Side-chain swaps in a nanobody against HigA

The target is killer suppression protein HigA from Alteromonas mediterranea: MNIQFISSELRELCNSKVNLENRFDTKTASILGRRLTQLAAAESLNEFSPEGSAPMKCSCDRNYSNLFKVPVGRDLNLTFTCDLTLASNDPNDWEKITSIKIEKIGSAKA

The starting binder is this nanobody: QVQLQESGGGLVQAGGSLRLSCAASGSIDGLFAMGWYRQAPGKQREFVAISAFGNTKYAGSVKGRFTISRDNAKNTVYLQMNSLEPEDTAVYYCNVYEYALQYWGQGTQVTVSA

Folding the sequences together gives this model.
Amino acid sequence: MNIQFISSELRELCNSKVNLENRFDTKTASILGRRLTQLAAAESLNEFSPEGSAPMKCSCDRNYSNLFKVPVGRDLNLTFTCDLTLASNDPNDWEKITSIKIEKIGSAKA
Amino acid sequence: QVQLQESGGGLVQAGGSLRLSCAASGSIDGLFAMGWYRQAPGKQREFVAISAFGNTKYAGSVKGRFTISRDNAKNTVYLQMNSLEPEDTAVYYCNVYEYALQYWGQGTQVTVSA
Repeated sequence: MNIQFISSELRELCNSKVNLENRFDTKTASILGRRLTQLAAAESLNEFSPEGSAPMKCSCDRNYSNLFKVPVGRDLNLTFTCDLTLASNDPNDWEKITSIKIEKIGSAKA
Repeated sequence: QVQLQESGGGLVQAGGSLRLSCAASGSIDGLFAMGWYRQAPGKQREFVAISAFGNTKYAGSVKGRFTISRDNAKNTVYLQMNSLEPEDTAVYYCNVYEYALQYWGQGTQVTVSA
């Protein structure tokens, strides 16, 4: 998929092993790198649906159907959006989602 | 920085075979996926195959005819192309994903004559 970032600062953080290790730790940086590569290498978001073929699973926000997250270890989520015109909480529609924007790396306990 | 060098392109008759190679060099100790895209004249670049995290995927048009493989010790990806058709004529690009970054090779020409 096409991967955009909400800011240049987030793009630089997410694409630097050193910066990720300094910000989080070696284990979290490795998991985050794997999540980013899995998203970038996929054809569409459908691969990460609950019934999708990938072991990593994506969840859609209850209130915002263009807002998604994947776990980064136990304590963090990688949060991202798709175009509003493609928004759907039905995973069967996620094959249309081929471009996403990374919004944040944040606490999973919210 | 990752640098990619493709090789193995050329001219082949329909029904023939070619094997493409792509060697990656530079700082590549991170997680990545390696794959192949192609672009025919006047068309958009299209996905061919990818190898990532022990899994492989193929475009429907090449499934059963093309095989992707990797040598992780050499940081090299291969594309074995069998039963080539004139429609497979394109510039073939190697690509590597490191995190969300993509790195592209210069391309190698594959021409399949009738």

The site is mostly helical, spanning target residues S30 to A41 and a patch around N15 and K17, with I3 and F5 on a strand. Initially, binder L31 in CDR1 and I50 and F53 in CDR2 lie against the first stretch, while binder K57 forms a salt bridge with target E47. CDR3 reaches all three regions. Numbering is sequential along each chain and follows no antibody scheme.

All structures and binding effects here are computed, and none is measured. Each variant is built on, and compared with, the best design so far, called the parent sequence.

1. What happens with F53L and E98G, where F53 rests on target R34, T37 and Q38, and E98 grazes target N15? Prediction: The variant is expected to be a much weaker binder. It has no reliably modelled pose. A lost aromatic surface or a floppier CDR3 could be responsible.

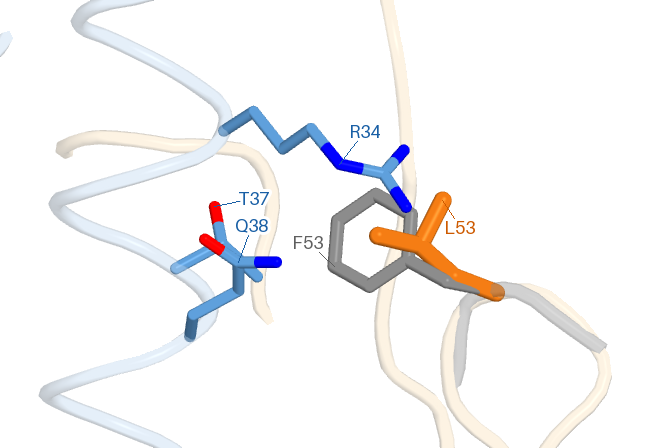
F53L overlaid on the parent pose near target R34, T37 and Q38, with the old side chain gray, the new one orange and target residues blue. Dashes in these pictures mark polar contacts in a single prediction; the text follows the consensus of the predictions, so the two can differ.

2. What does A52L do at a CDR2 position with no lasting target contact? Prediction: A stronger binder is expected, and this becomes the parent sequence. L52 meets target Q38, probably spanning a gap that alanine cannot.

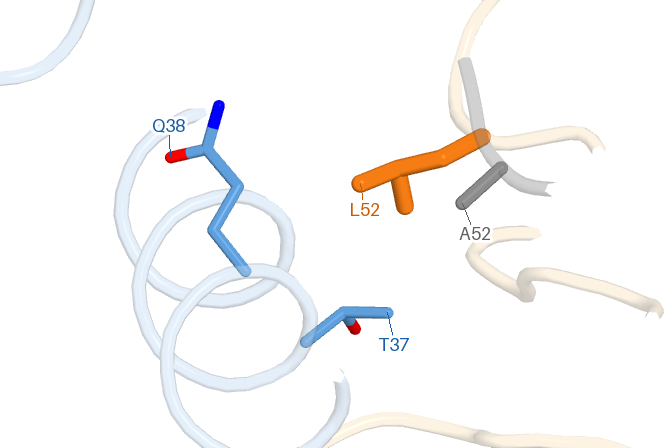
A52L beside target T37 and Q38.

3. How does A100R fare, given that A100 sits against target I3 and F5, its backbone hydrogen-bonded to target N15? Prediction: This is expected to be a much weaker binder. No dependable pose emerges, but a long, charged side chain plausibly fits this hydrophobic spot poorly.

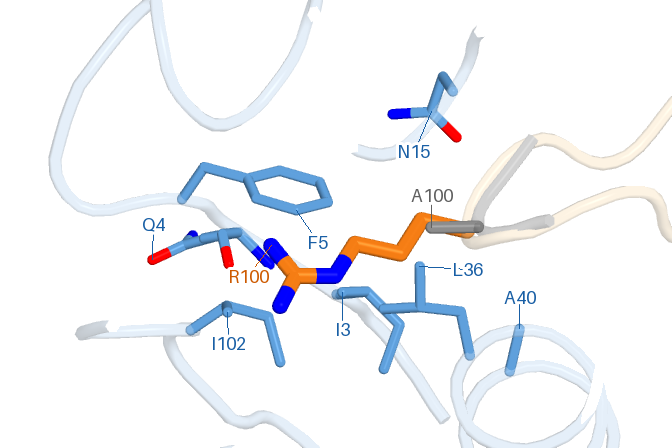
A100R overlaid on the parent pose near target I3, F5 and N15.

4. What follows from Y97S and Y99F, where Y97 covers target A40 and A41, and Y99 touches target N15, K17, L20 and G33? Prediction: The pair is expected to give a weaker binder. S97 only skims the target, while F99 keeps a backbone hydrogen bond to target T37 but loses L20. Either loss of packing could matter.

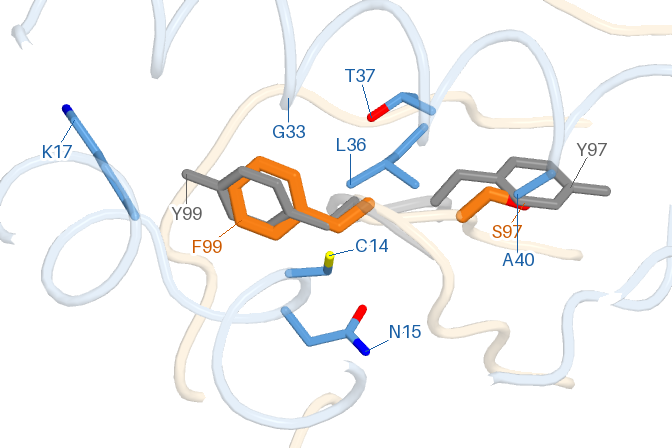
Y99F and Y97S with target N15, K17, T37 and A40.

5. What if the same Y99F swap accompanies L101A, shortening a leucine that leans on target N15? Prediction: A weaker binder is expected. F99 trades target L20 for S16, and A101 hydrogen-bonds to target N15 through its backbone. That bond may not repay the lost packing, though the swaps cannot be separated.

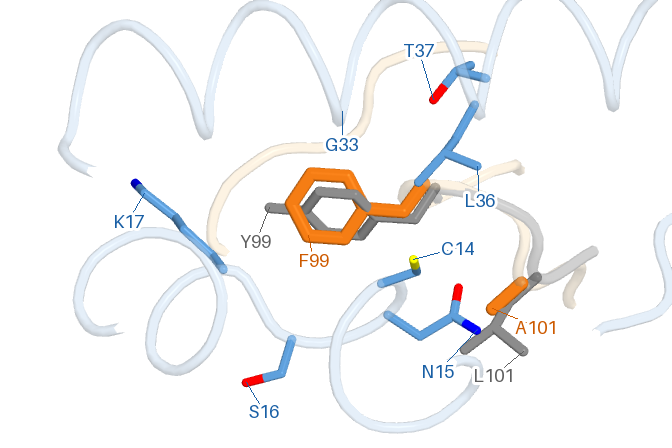
Y99F and L101A with target N15, S16 and K17.

6. How about Y99H and L101V, replacing the same two neighbours of target N15? Prediction: This variant is expected to be a much weaker binder. H99 reaches target L36 and hydrogen-bonds to the C14 backbone but leaves K17 and L20, while V101 stays on N15. The smaller side chains may cover this patch less well.

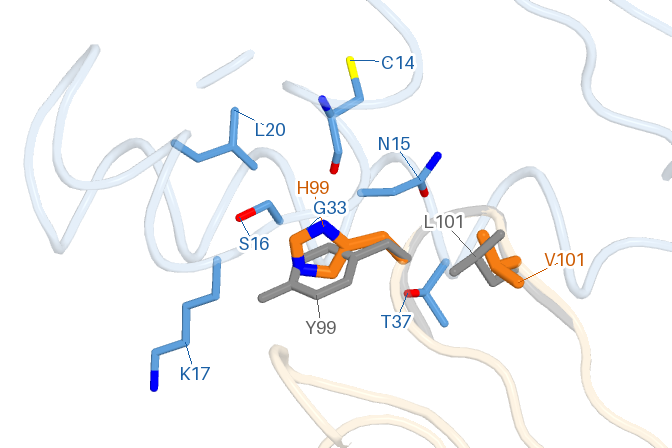
Y99H and L101V with target C14, N15, K17 and L20.

7. What does L101S alone do in place of the leucine against target N15? Prediction: It is expected to make a weaker binder. S101 hydrogen-bonds to N15 through both backbone and side chain, which suggests that leucine's packing is worth more here than polar bonds competing with water.

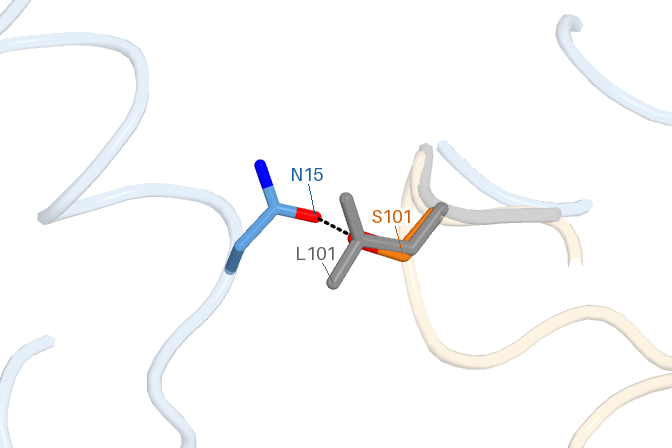
L101S beside target N15.

8. What comes of F53Y and L101I, altering the ring on target R34, T37 and Q38 and the leucine on N15? Prediction: The expected result is a weaker binder. Y53 retains only target R34, and I101 keeps N15. Binder F32 gains target T37 and binder Y99 gains target S16, apparently without compensating. The hydroxyl may displace the ring, though isoleucine could also contribute.

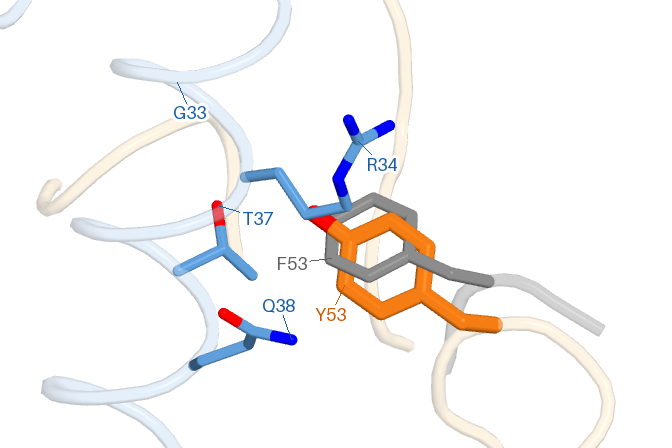
F53Y with target R34, T37 and Q38.

9. What if that F53Y swap is paired with I50F, where I50 now just brushes target A41? Prediction: A much weaker binder is expected. The nanobody cannot be placed with confidence, so crowding by two enlarged CDR2 side chains is only a guess.

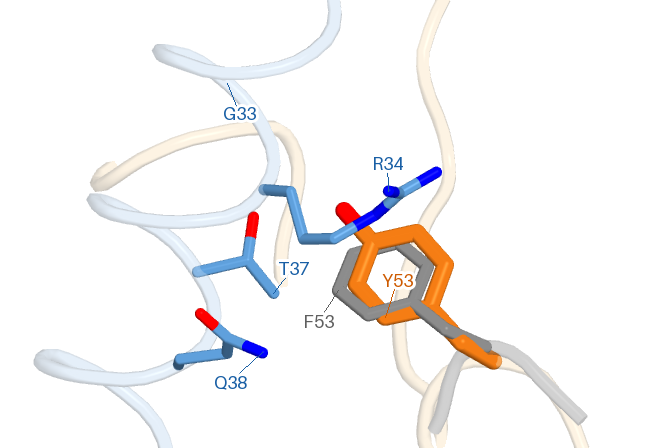
F53Y with target G33, R34, T37 and Q38.

10. How do G30S, L31M and F32I play out in CDR1, where of the three only L31 holds steady contacts, with target S30 and G33? Prediction: The trio is expected to make a stronger binder and joins the parent sequence. M31 lies on target R34, I32 grazes target T37, and binder S30 has no steady contact. Binder Y99 loses target L20. Flexible methionine may suit the helix better, but no swap is isolated.

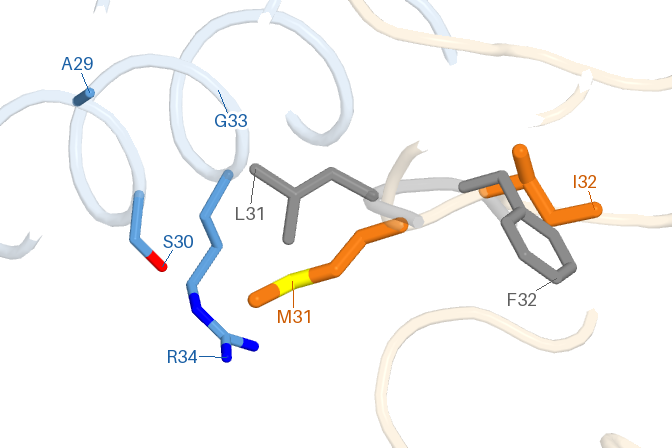
L31M and F32I near target S30, G33 and R34.

11. What about M31L, I32F and L52A, replacing residues that meet target R34, T37 (lightly) and Q38, respectively? Prediction: This is expected to be a much weaker binder. None of the restored residues holds a steady contact, although binder Y99 regains target L20. Only G30S remains from the earlier gains, so it seems insufficient by itself.

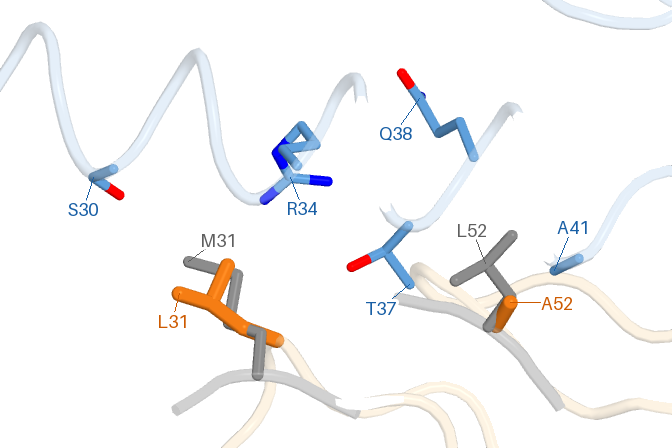
M31L and L52A with target R34, T37 and Q38.

12. What is the effect of D29T, L52F and Y99D, where D29 touches target K17, L52 touches Q38, and Y99 spans N15, S16, K17 and G33? Prediction: A much weaker binder is expected, with no trustworthy pose. Short, negative aspartate may be a poor substitute for tyrosine's broad surface, but losing the acid near target K17 or enlarging residue 52 could also hurt.

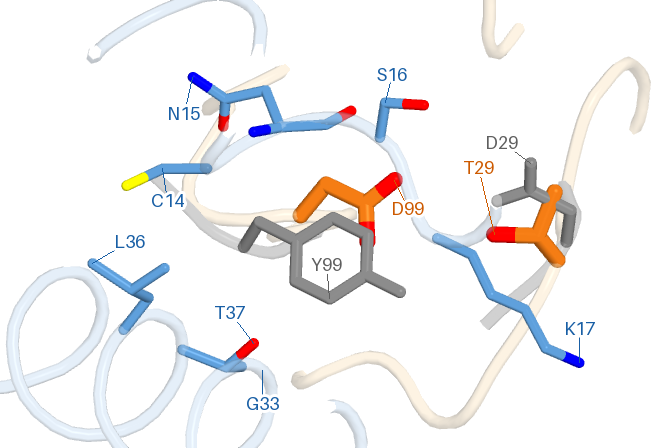
Y99D and D29T overlaid on the parent pose near target N15, K17 and G33.

13. What happens when A100F puts a ring in place of the methyl group against target I3 and F5? Prediction: The variant is expected to be a much weaker binder. F100 touches target I3, F5, R11, C14 and N15, but its backbone hydrogen bond to N15 disappears, as does binder L101's packing there. Together with A100R, this suggests that bulk here pushes the loop out of place.

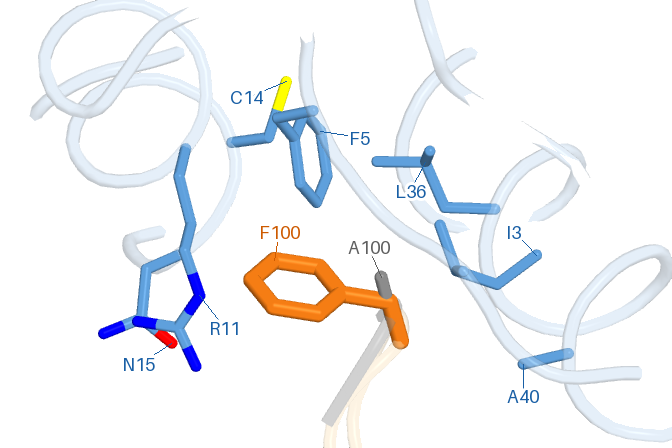
A100F among target I3, F5, R11, C14 and N15.

14. How do M31A and A33E fare, with M31 resting on target R34 and binder A33 skimming target T37 and A41? Prediction: They are expected to yield a much weaker binder. The pose is too uncertain to read contacts from. Lost methionine packing and a charge forced against the helix are both plausible causes.

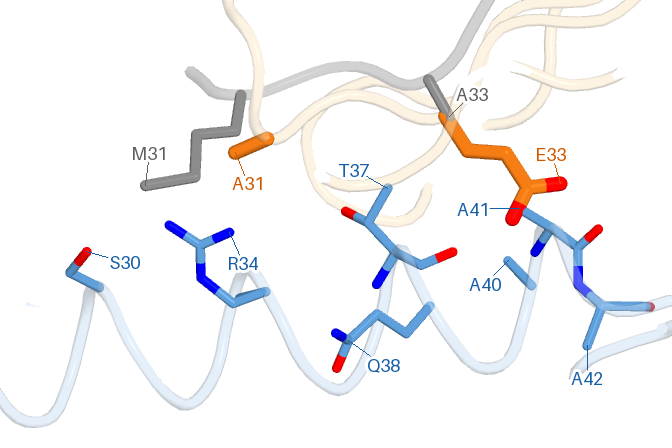
M31A and A33E overlaid on the parent pose near target R34, T37 and A41.

15. What comes of E98L and Y99R, where E98 brushes target N15 and T37, and Y99 lies across target N15, S16, K17 and G33? Prediction: This is expected to be a much stronger binder, and it becomes the parent sequence. R99 contacts target N15, K17, G33 and L36 and adds a backbone-to-backbone hydrogen bond with T37. L98 remains in light contact, and binder M31 gains target S30. The loop may seat more closely, through arginine's long, flexible side chain, removal of the acid, or both.

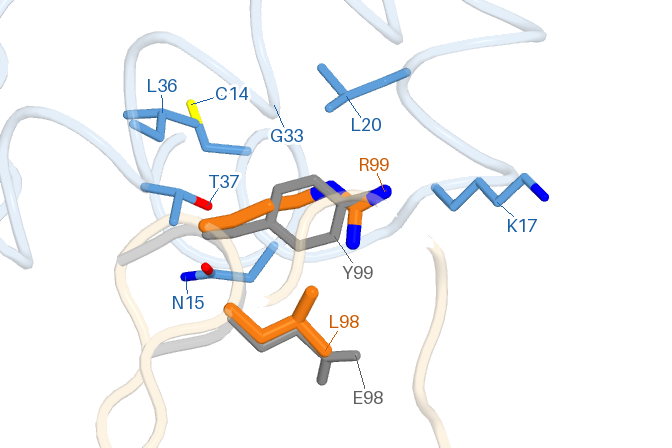
Y99R and E98L with target N15, K17, G33, L36 and T37.

16. What do L98H and L101I do, with L98 grazing target N15 and T37, and L101 resting on N15? Prediction: A much weaker binder is expected. H98 and I101 keep the same partners, so the contacts do not explain the result.

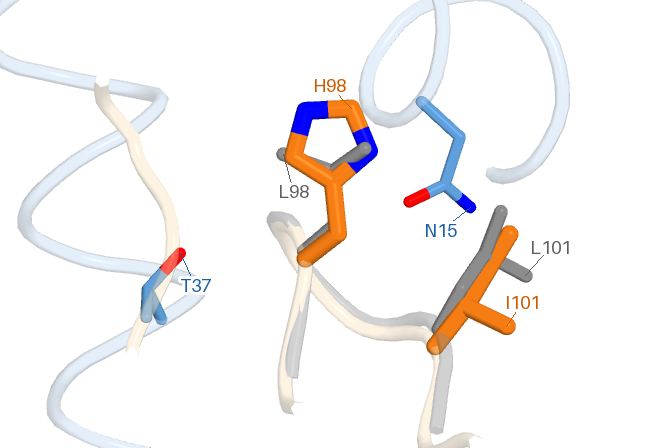
L98H and L101I beside target N15 and T37.

The best design is variant 15, which carries G30S, L31M, F32I, A52L, E98L and Y99R. Its interface is confidently modelled, and it is expected to be a much stronger binder than the starting nanobody.

Its sequence is: QVQLQESGGGLVQAGGSLRLSCAASGSIDSMIAMGWYRQAPGKQREFVAISLFGNTKYAGSVKGRFTISRDNAKNTVYLQMNSLEPEDTAVYYCNVYLRALQYWGQGTQVTVSA

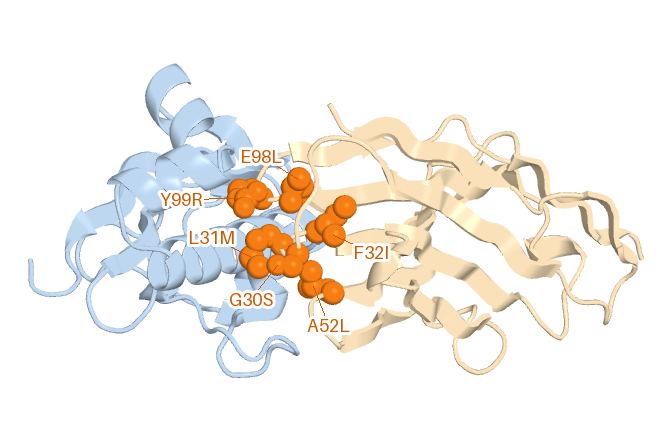
The final complex, with the target pale blue, the binder pale orange and side chains that differ from the start as orange spheres.

What does HigA want from a binder? Along the target helix from S30 to A41, the predictions favor hydrophobic cover: binder M31 on S30, G33 and R34, binder L52 on Q38, binder F53 across R34, T37 and Q38, and binder Y97 on A40 and A41. Binder D29, F47 and K57 add contacts with target K17, E43 and E47, respectively, though none is tested alone.

In CDR3, they favor leucine at 98 together with arginine at 99, whose backbone bonds to target T37. Position 100 does best as a small alanine against target I3 and F5, and 101 as a leucine on target N15.

The clearest things to avoid are bulk at binder position 100 and serine at 101. Variants that replace F53, shrink M31 or Y97, or put an acid at binder 33 or 99 are also predicted to bind more weakly, although each carries other swaps. Extra contacts alone do not ensure a predicted gain, particularly when existing packing or backbone hydrogen bonds are lost.